Nanobody edits against a Photorhabdus helix-turn-helix protein

How does a binder grip a surface where charged and greasy side chains lie side by side? Covering a hydrophobic patch is usually favorable, but taking water away from the charges around it has a cost unless new polar partners step in. That was the problem posed by our target, a helix-turn-helix protein from Photorhabdus, at a site formed by helices and a loop.

The target sequence was: MDRELLNLRQKLTSAQWSQIAKMSGTTTAYLNQIAHGFRRPSVSLSQRIEDATVAICPDMAIRKESLAFAPMRRVAK

The starting binder was this nanobody: EVQLVESGGGLVQPGGSLRLSCTASGMIINIIAIGWYRQAPGNQRELAATITGDGSIFYADSVKGRFTISRDKNTVYLQMNSLKPEDTAVYYCHLARYVSSTTIRNYWGQGTQVTVSS

The two are predicted to dock like this:
Amino acid sequence: MDRELLNLRQKLTSAQWSQIAKMSGTTTAYLNQIAHGFRRPSVSLSQRIEDATVAICPDMAIRKESLAFAPMRRVAK
Amino acid sequence: EVQLVESGGGLVQPGGSLRLSCTASGMIINIIAIGWYRQAPGNQRELAATITGDGSIFYADSVKGRFTISRDKNTVYLQMNSLKPEDTAVYYCHLARYVSSTTIRNYWGQGTQVTVSS
């Protein structure tokens, strides 16, 4: 699926991923849930994640609209 | 177009201080973030400190408490205190802005060398 945030996670170090979560005011666990499509971030969290990716990995920044409109994952059991 | 010019680098002993300046010129609007990155030899460029468009400030854990970022108009400063040899790097000014509703553009300075050595 076209999950830009999950693709970004795979390109980053764990330290960079943790910095994005911290700067966004969330946890790595919650950021992982968003990346995998289990949670849709609020408008304000989407903006903070965009700002964090711009600051931490500017060449691979994720837009807030991509987060707000990402398809939710169907639950696999 | 945006141009960034850094200054203030140099050689300093451990425990010393330096103040970096970055002056931005050109189309300085719709700013997402402006701040400082650093790159030591053999390493990837990493964020040291940044100010977002809403005025929020973020520091990398490695510099928190020792570095202070501030902004005055189109100039951004990095006050570096209690410098350590591991702070040795080229320091780059970075600015990101919206150029349209769909596009973010990044601008980089040419870098200023900071060397912390006995």

Every structure and outcome here came from computation, and none was measured. Numbering runs sequentially along each chain and follows no antibody scheme.

In the starting model, the nanobody's framework lay against the target's Ala55, Ile56 and Pro58, and framework Asp61 made a salt bridge with the target's Lys22. CDR1 met the target at Asp51 and Val54, CDR2 at Met23, and CDR3 from Glu50 to Lys64. Each variant was built on, and compared with, the best design so far, which we'll call the working design.

We begin with T103I in CDR3, which was predicted to be harmless. Threonine only grazed the target's Arg63, and isoleucine did the same, so the greasier side chain apparently found nothing more to cover. The edit was not kept.

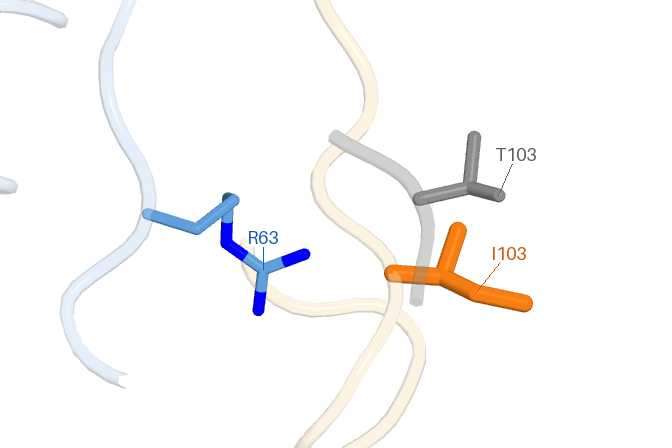
T103I beside the target's Arg63, with the old side chain in gray, the new one in orange and the target in blue. Only one of the repeated predictions is pictured each time, with dashes for its possible hydrogen bonds; only those that persist from model to model count as bonds in the text.

V99I, also in CDR3, made no real difference in silico and was left behind. Neither side chain had a lasting contact with the target. The binder's Phe58 picked up packing on the target's Ile56, with no evident benefit.

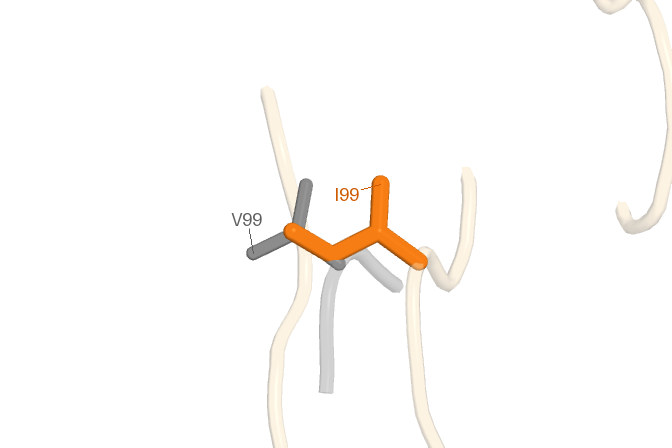
V99I, with no target residue near enough to be drawn.

A variant combining I32F in CDR1 with T102H and T103V in CDR3 underperformed in silico and was dropped. Ile32 had rested on the target's Asp51 and Val54, whereas phenylalanine merely brushed Gln47, Glu50 and Asp51. The binder's Tyr98 also lost its packing on Glu50. His102 kept a backbone hydrogen bond to the target's Arg63 and added contacts with Glu65, while Val103 stayed peripheral. The ring at 32 may have fitted poorly, but that edit was never tested alone.

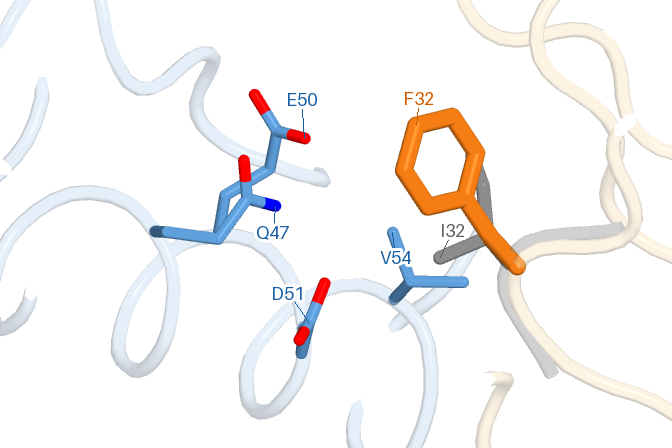
I32F with the target's Gln47, Glu50, Asp51 and Val54.

I104E in CDR3 was predicted to be severely harmful and was rejected. Isoleucine had nestled against the target's Glu50, Val54 and Arg63; with glutamate, the nanobody could not be placed reliably. Arg63 might look like an inviting partner, but the edit probably sacrificed hydrophobic packing while pushing a negative charge toward Glu50.

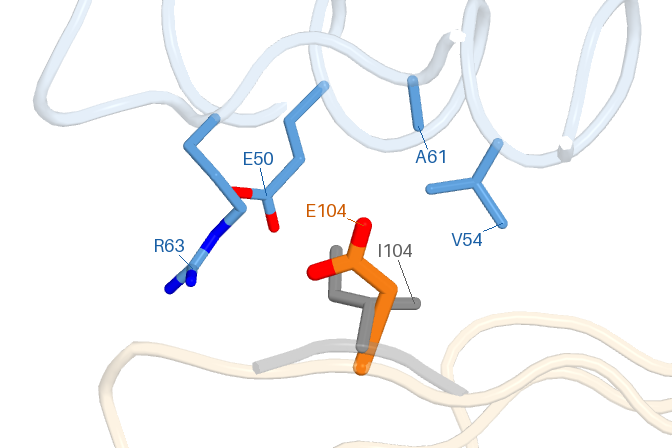
I104E laid onto the earlier pose, with the target's Glu50, Val54, Ala61 and Arg63.

At the base of CDR3, H94V underperformed in silico and was not kept. Histidine had leaned on the target's Pro58, and valine made no consistent contact. Flat rings often pack well against proline, and valine was probably too short to reach it.

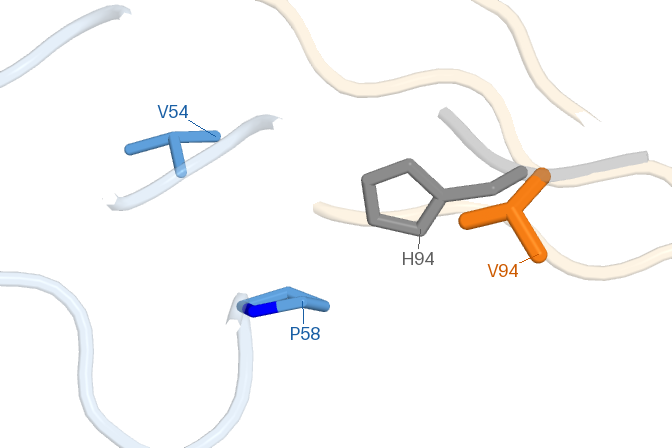
H94V with the target's Val54 and Pro58.

In CDR2, F58L was predicted to be helpful, and this variant became the working design. Phenylalanine had sat on the target's Met23, while leucine settled against Ile56. The binder's Ser101 also gained a backbone hydrogen bond to the target's Lys64. A smaller, still hydrophobic side chain may have let the nanobody seat itself more comfortably.

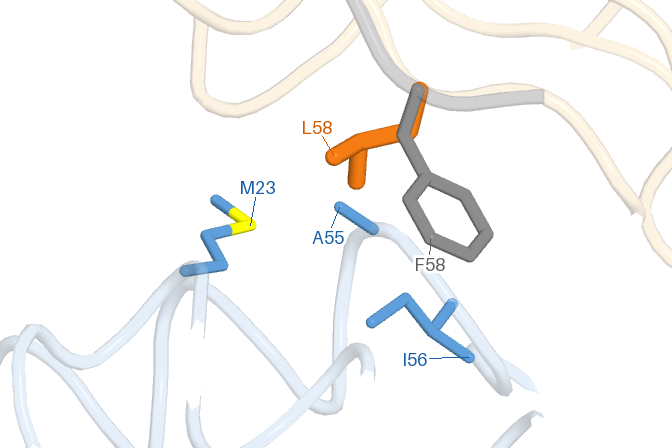
F58L with the target's Met23, Ala55 and Ile56, the old binder laid onto the new pose.

A33V in CDR1 was predicted to be harmless and was not carried forward. Alanine and valine both lay against the target's Ala55. Elsewhere, hydrogen bonds to the target's Arg63 and Lys64 appeared, while a salt bridge to its Asp59 and a hydrogen bond to its Gln19 disappeared, perhaps an even trade.

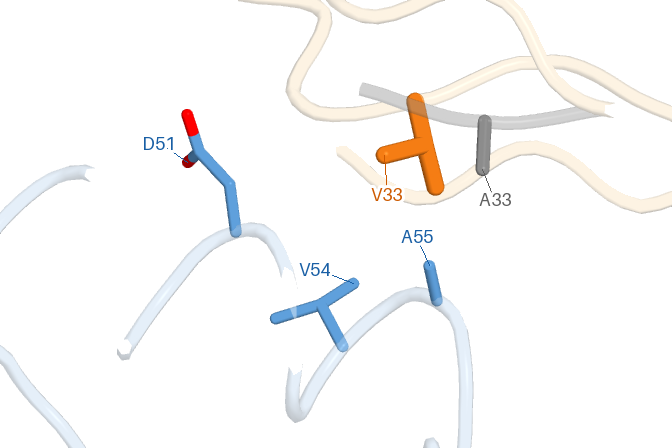
A33V with the target's Asp51, Val54 and Ala55.

Y98F in CDR3 underperformed by a wide margin in silico and was discarded. In the working design, Tyr98 hydrogen-bonded to the target's Gln47, Glu50 and Asp51. With phenylalanine, no dependable model of the complex emerged. The two residues differ only by a hydroxyl, which suggests that this group anchored the loop on the acidic patch.

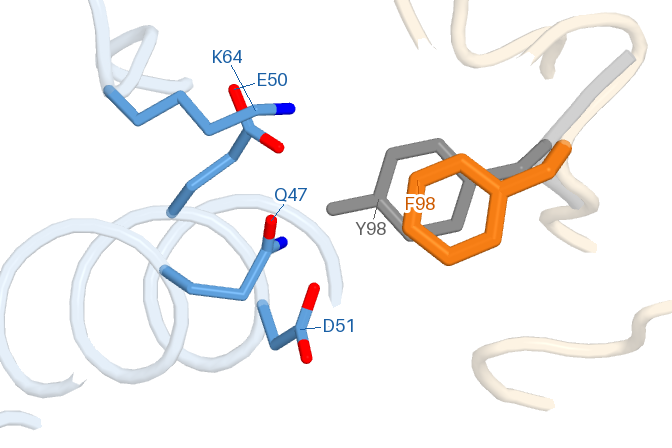
Y98F laid onto the earlier pose, with the target's Gln47, Glu50, Asp51 and Lys64.

The variant carrying I32Q and A33H in CDR1 and T102I in CDR3 outperformed the working design in silico and replaced it. Where Ile32 had offered only packing, Gln32 hydrogen-bonded to the target's Glu50 and Asp51 while still touching Val54. His33 kept alanine's contact with the target's Ala55, spread onto Val54 and Asp51, and hydrogen-bonded to Asp51. Framework Tyr37 gained a hydrogen bond to the backbone of the target's Val54.

There were losses too, including position 102's backbone bond to the target's Arg63 and Leu58's packing on the target's Ile56. Giving the two acids polar partners plausibly outweighed these, although the three edits arrived together.

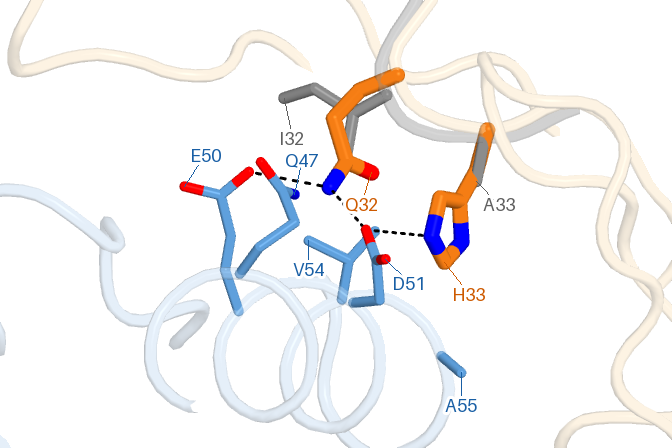
I32Q and A33H with the target's Gln47, Glu50, Asp51, Val54 and Ala55, the old binder laid onto the new pose.

Together, Q32I, L58F and I102S were predicted to be harmful and were set aside. Ile32 packed against the target's Asp51 and Val54 but could not replace glutamine's hydrogen bonds, and the binder's His33 lost its own bond to Asp51. Phe58 met the target's Gln19 and Met23, and Ser102 restored the backbone bond to the target's Arg63. Those gains apparently did not cover the polar losses in CDR1.

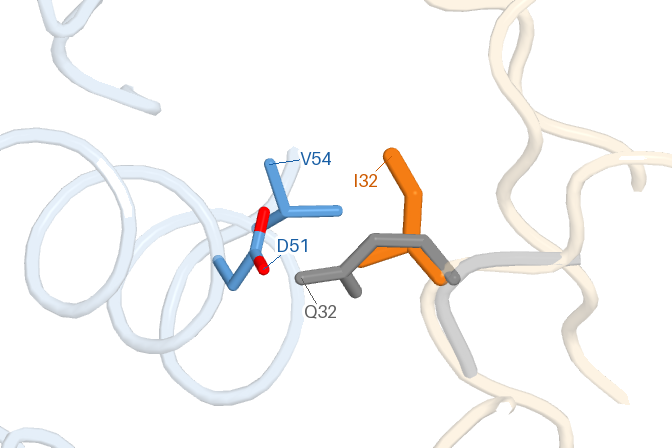
Q32I with the target's Asp51 and Val54, the old binder laid onto the new pose.

H94P, A96P and S100L, all in CDR3, underperformed drastically in silico and were rejected. His94 and Ala96 had only skimmed the target around Val54, and Ser100 had made a backbone hydrogen bond to the target's Arg63. The variant's position on the target was too uncertain to read new contacts. Proline restricts the backbone and lacks an amide hydrogen, so two of them may have distorted the loop, though no single edit can be blamed.

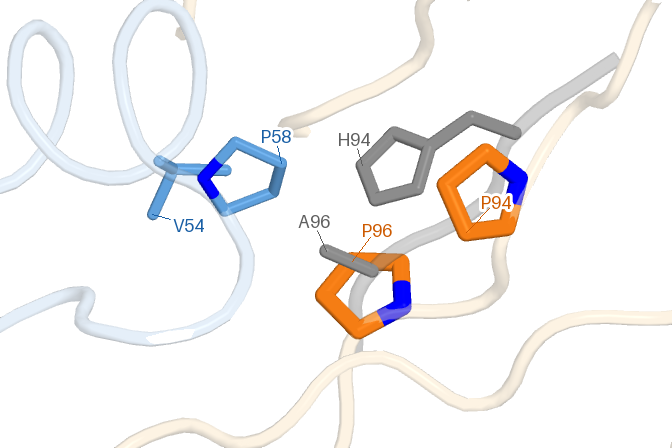
H94P and A96P with the target's Val54 and Pro58.

The combination of L58Y, S101D and I102N was predicted to be harmful, so the working design stood. Leu58 had lightly touched the target's Asp51 and Ala55, whereas tyrosine lay on Met23. In CDR3, Asp101 lost serine's backbone bond to the target's Arg63, and Asn102 gained one. The binder's His33 again lost its hydrogen bond to Asp51. This fitted the idea that rings suited position 58 poorly, without isolating the cause.

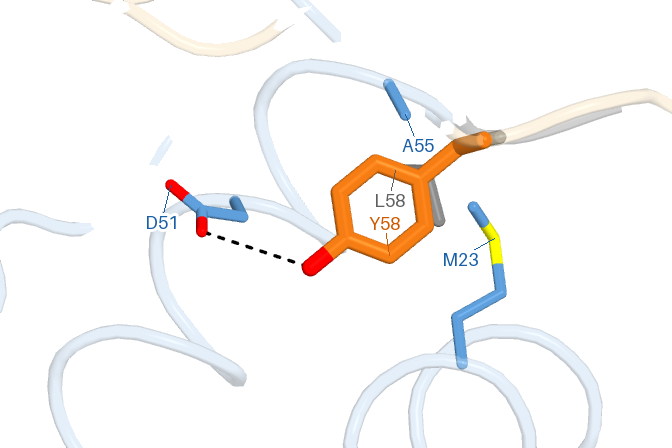
L58Y with the target's Met23, Asp51 and Ala55.

On its own, H33V underperformed in silico and was dropped. Valine retained the contact with the target's Ala55 but gave up the hydrogen bond to Asp51 and the packing on Asp51 and Val54. The binder's Tyr37 and Tyr98 lost contacts as well, despite new packing elsewhere on the target's Met23. This single edit showed that His33 contributed, probably because it could both pack and hydrogen-bond where alanine and valine could only pack.

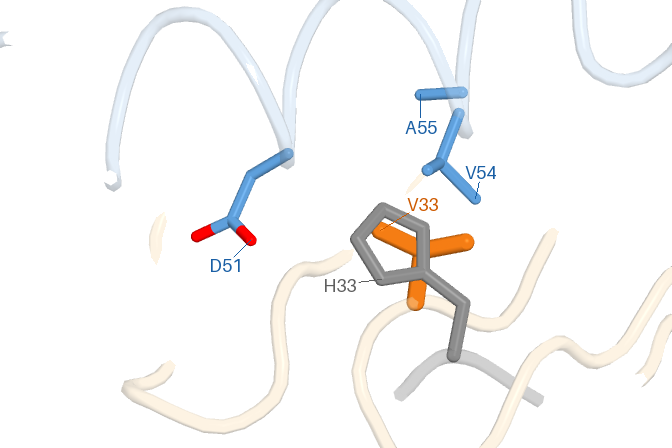
H33V with the target's Asp51, Val54 and Ala55.

N106L in CDR3 was predicted to be very harmful and was discarded. Asparagine had both rested against the target's Pro58 and hydrogen-bonded to its backbone. With leucine, the modelled arrangement became unreliable. Leucine is similar in size but has no polar group, so the amide was probably what mattered.

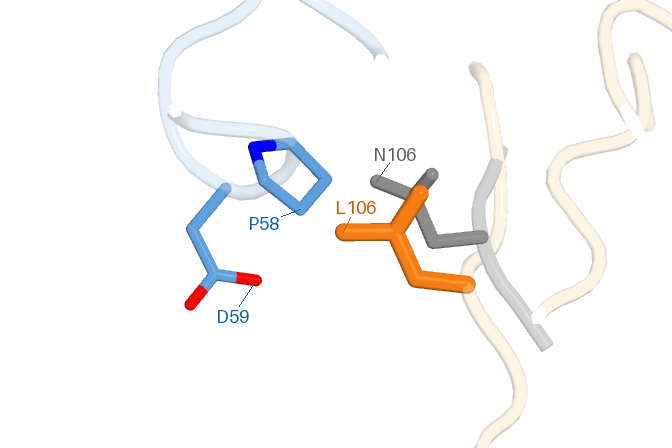
N106L with the target's Pro58 and Asp59.

Joined with S100T and T103I, H33V underperformed in silico, and none of the three was kept. This time Val33 packed against the target's Asp51, Val54 and Ala55, lacking only histidine's hydrogen bond. Thr100 lost serine's backbone bond to the target's Arg63, and position 103 remained marginal. Packing alone seemed insufficient at 33, though the CDR3 edits may have added to the cost.

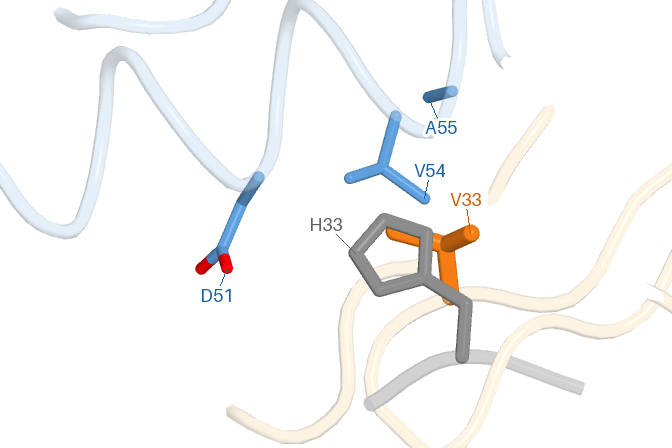
H33V with the target's Asp51, Val54 and Ala55.

L58I and Y59N in CDR2, with S101G in CDR3, were predicted to be harmless but were not adopted. Ile58 turned leucine's glancing contacts into packing on the target's Met23 and Ala55. Asn59 lost tyrosine's faint touch on Met23, and Gly101 lost the backbone bond to the target's Arg63. Either these changes offset one another or each mattered little.

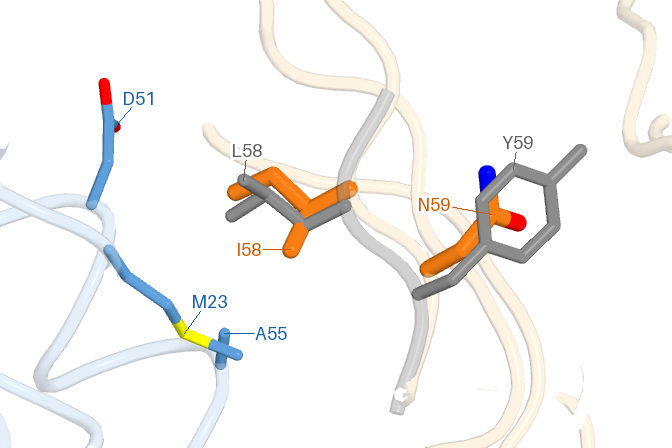
L58I and Y59N with the target's Met23, Asp51 and Ala55.

A variant with Q32I, S100T and I102S underperformed in silico and was set aside. The binder lost a backbone bond to the target's Arg63 at position 100 and gained one at 102. Ile32 again gave up the hydrogen bonds to the target's Glu50 and Asp51, and neighboring His33 lost its hold on Asp51 and Val54. Since both Q32I variants disturbed His33, glutamine may have helped to position it.

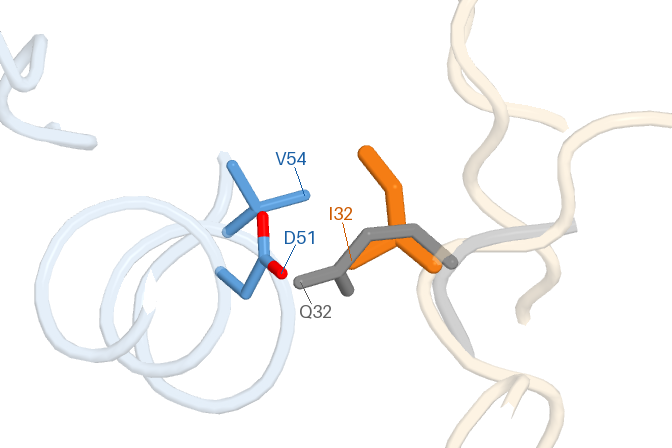
Q32I with the target's Asp51 and Val54, the old binder laid onto the new pose.

Y59D in CDR2 was predicted to be helpful and entered the working design. Tyrosine and aspartate alike only grazed the target's Met23, so the contacts did not explain the gain. Longer-range attraction to a positive residue such as the target's Lys22 is conceivable, but remains a guess.

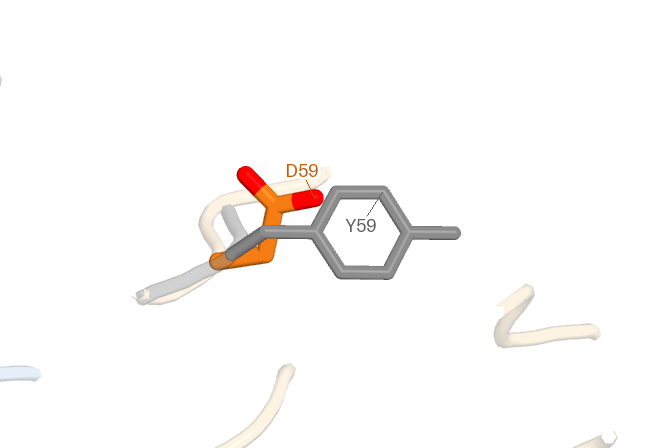
Y59D, with no target residue near enough to be drawn.

That variant was the best overall. It carried I32Q, A33H, F58L, Y59D and T102I, far outperformed the starting nanobody in silico, and had a confidently predicted interface.

Its sequence was: EVQLVESGGGLVQPGGSLRLSCTASGMIINIQHIGWYRQAPGNQRELAATITGDGSILDADSVKGRFTISRDKNTVYLQMNSLKPEDTAVYYCHLARYVSSITIRNYWGQGTQVTVSS

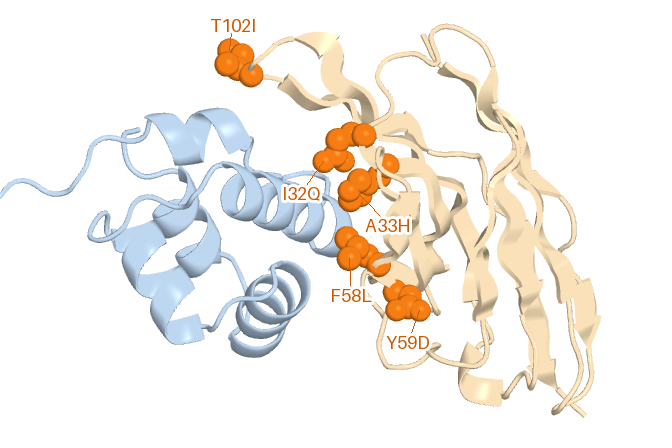
The whole final complex, with the target in pale blue, the binder in pale orange and the side chains that differ from the start as orange spheres.

So what did this target want from a binder? The predictions favored hydrogen-bonding partners for its Glu50 and Asp51 that could also pack against the helix, supplied by the binder's Gln32, His33 and Tyr98. Beside them, they favored hydrophobic Ile104. Against the target's Pro58, they favored the amide of Asn106 and, at binder position 94, histidine over valine. In CDR2, they favored an aliphatic side chain at 58 and, for unclear reasons, aspartate at 59. Framework Tyr37, Leu47, Asp61 and Trp108 also carried the modelled interface, though none was edited, and the tip of CDR3 held the target's Arg63 through backbone hydrogen bonds.

The predictions argued most strongly against removing the binder's hydroxyl at 98 or amide at 106, and against placing an acid at 104. They also disfavored valine at 33 and a ring at 58 and, less certainly because other edits came along, purely hydrophobic residues at 32 and prolines at the base of CDR3. Overall, they favored covering this site's greasy patch with side chains that also offered hydrogen bonds to the acids and backbone around it.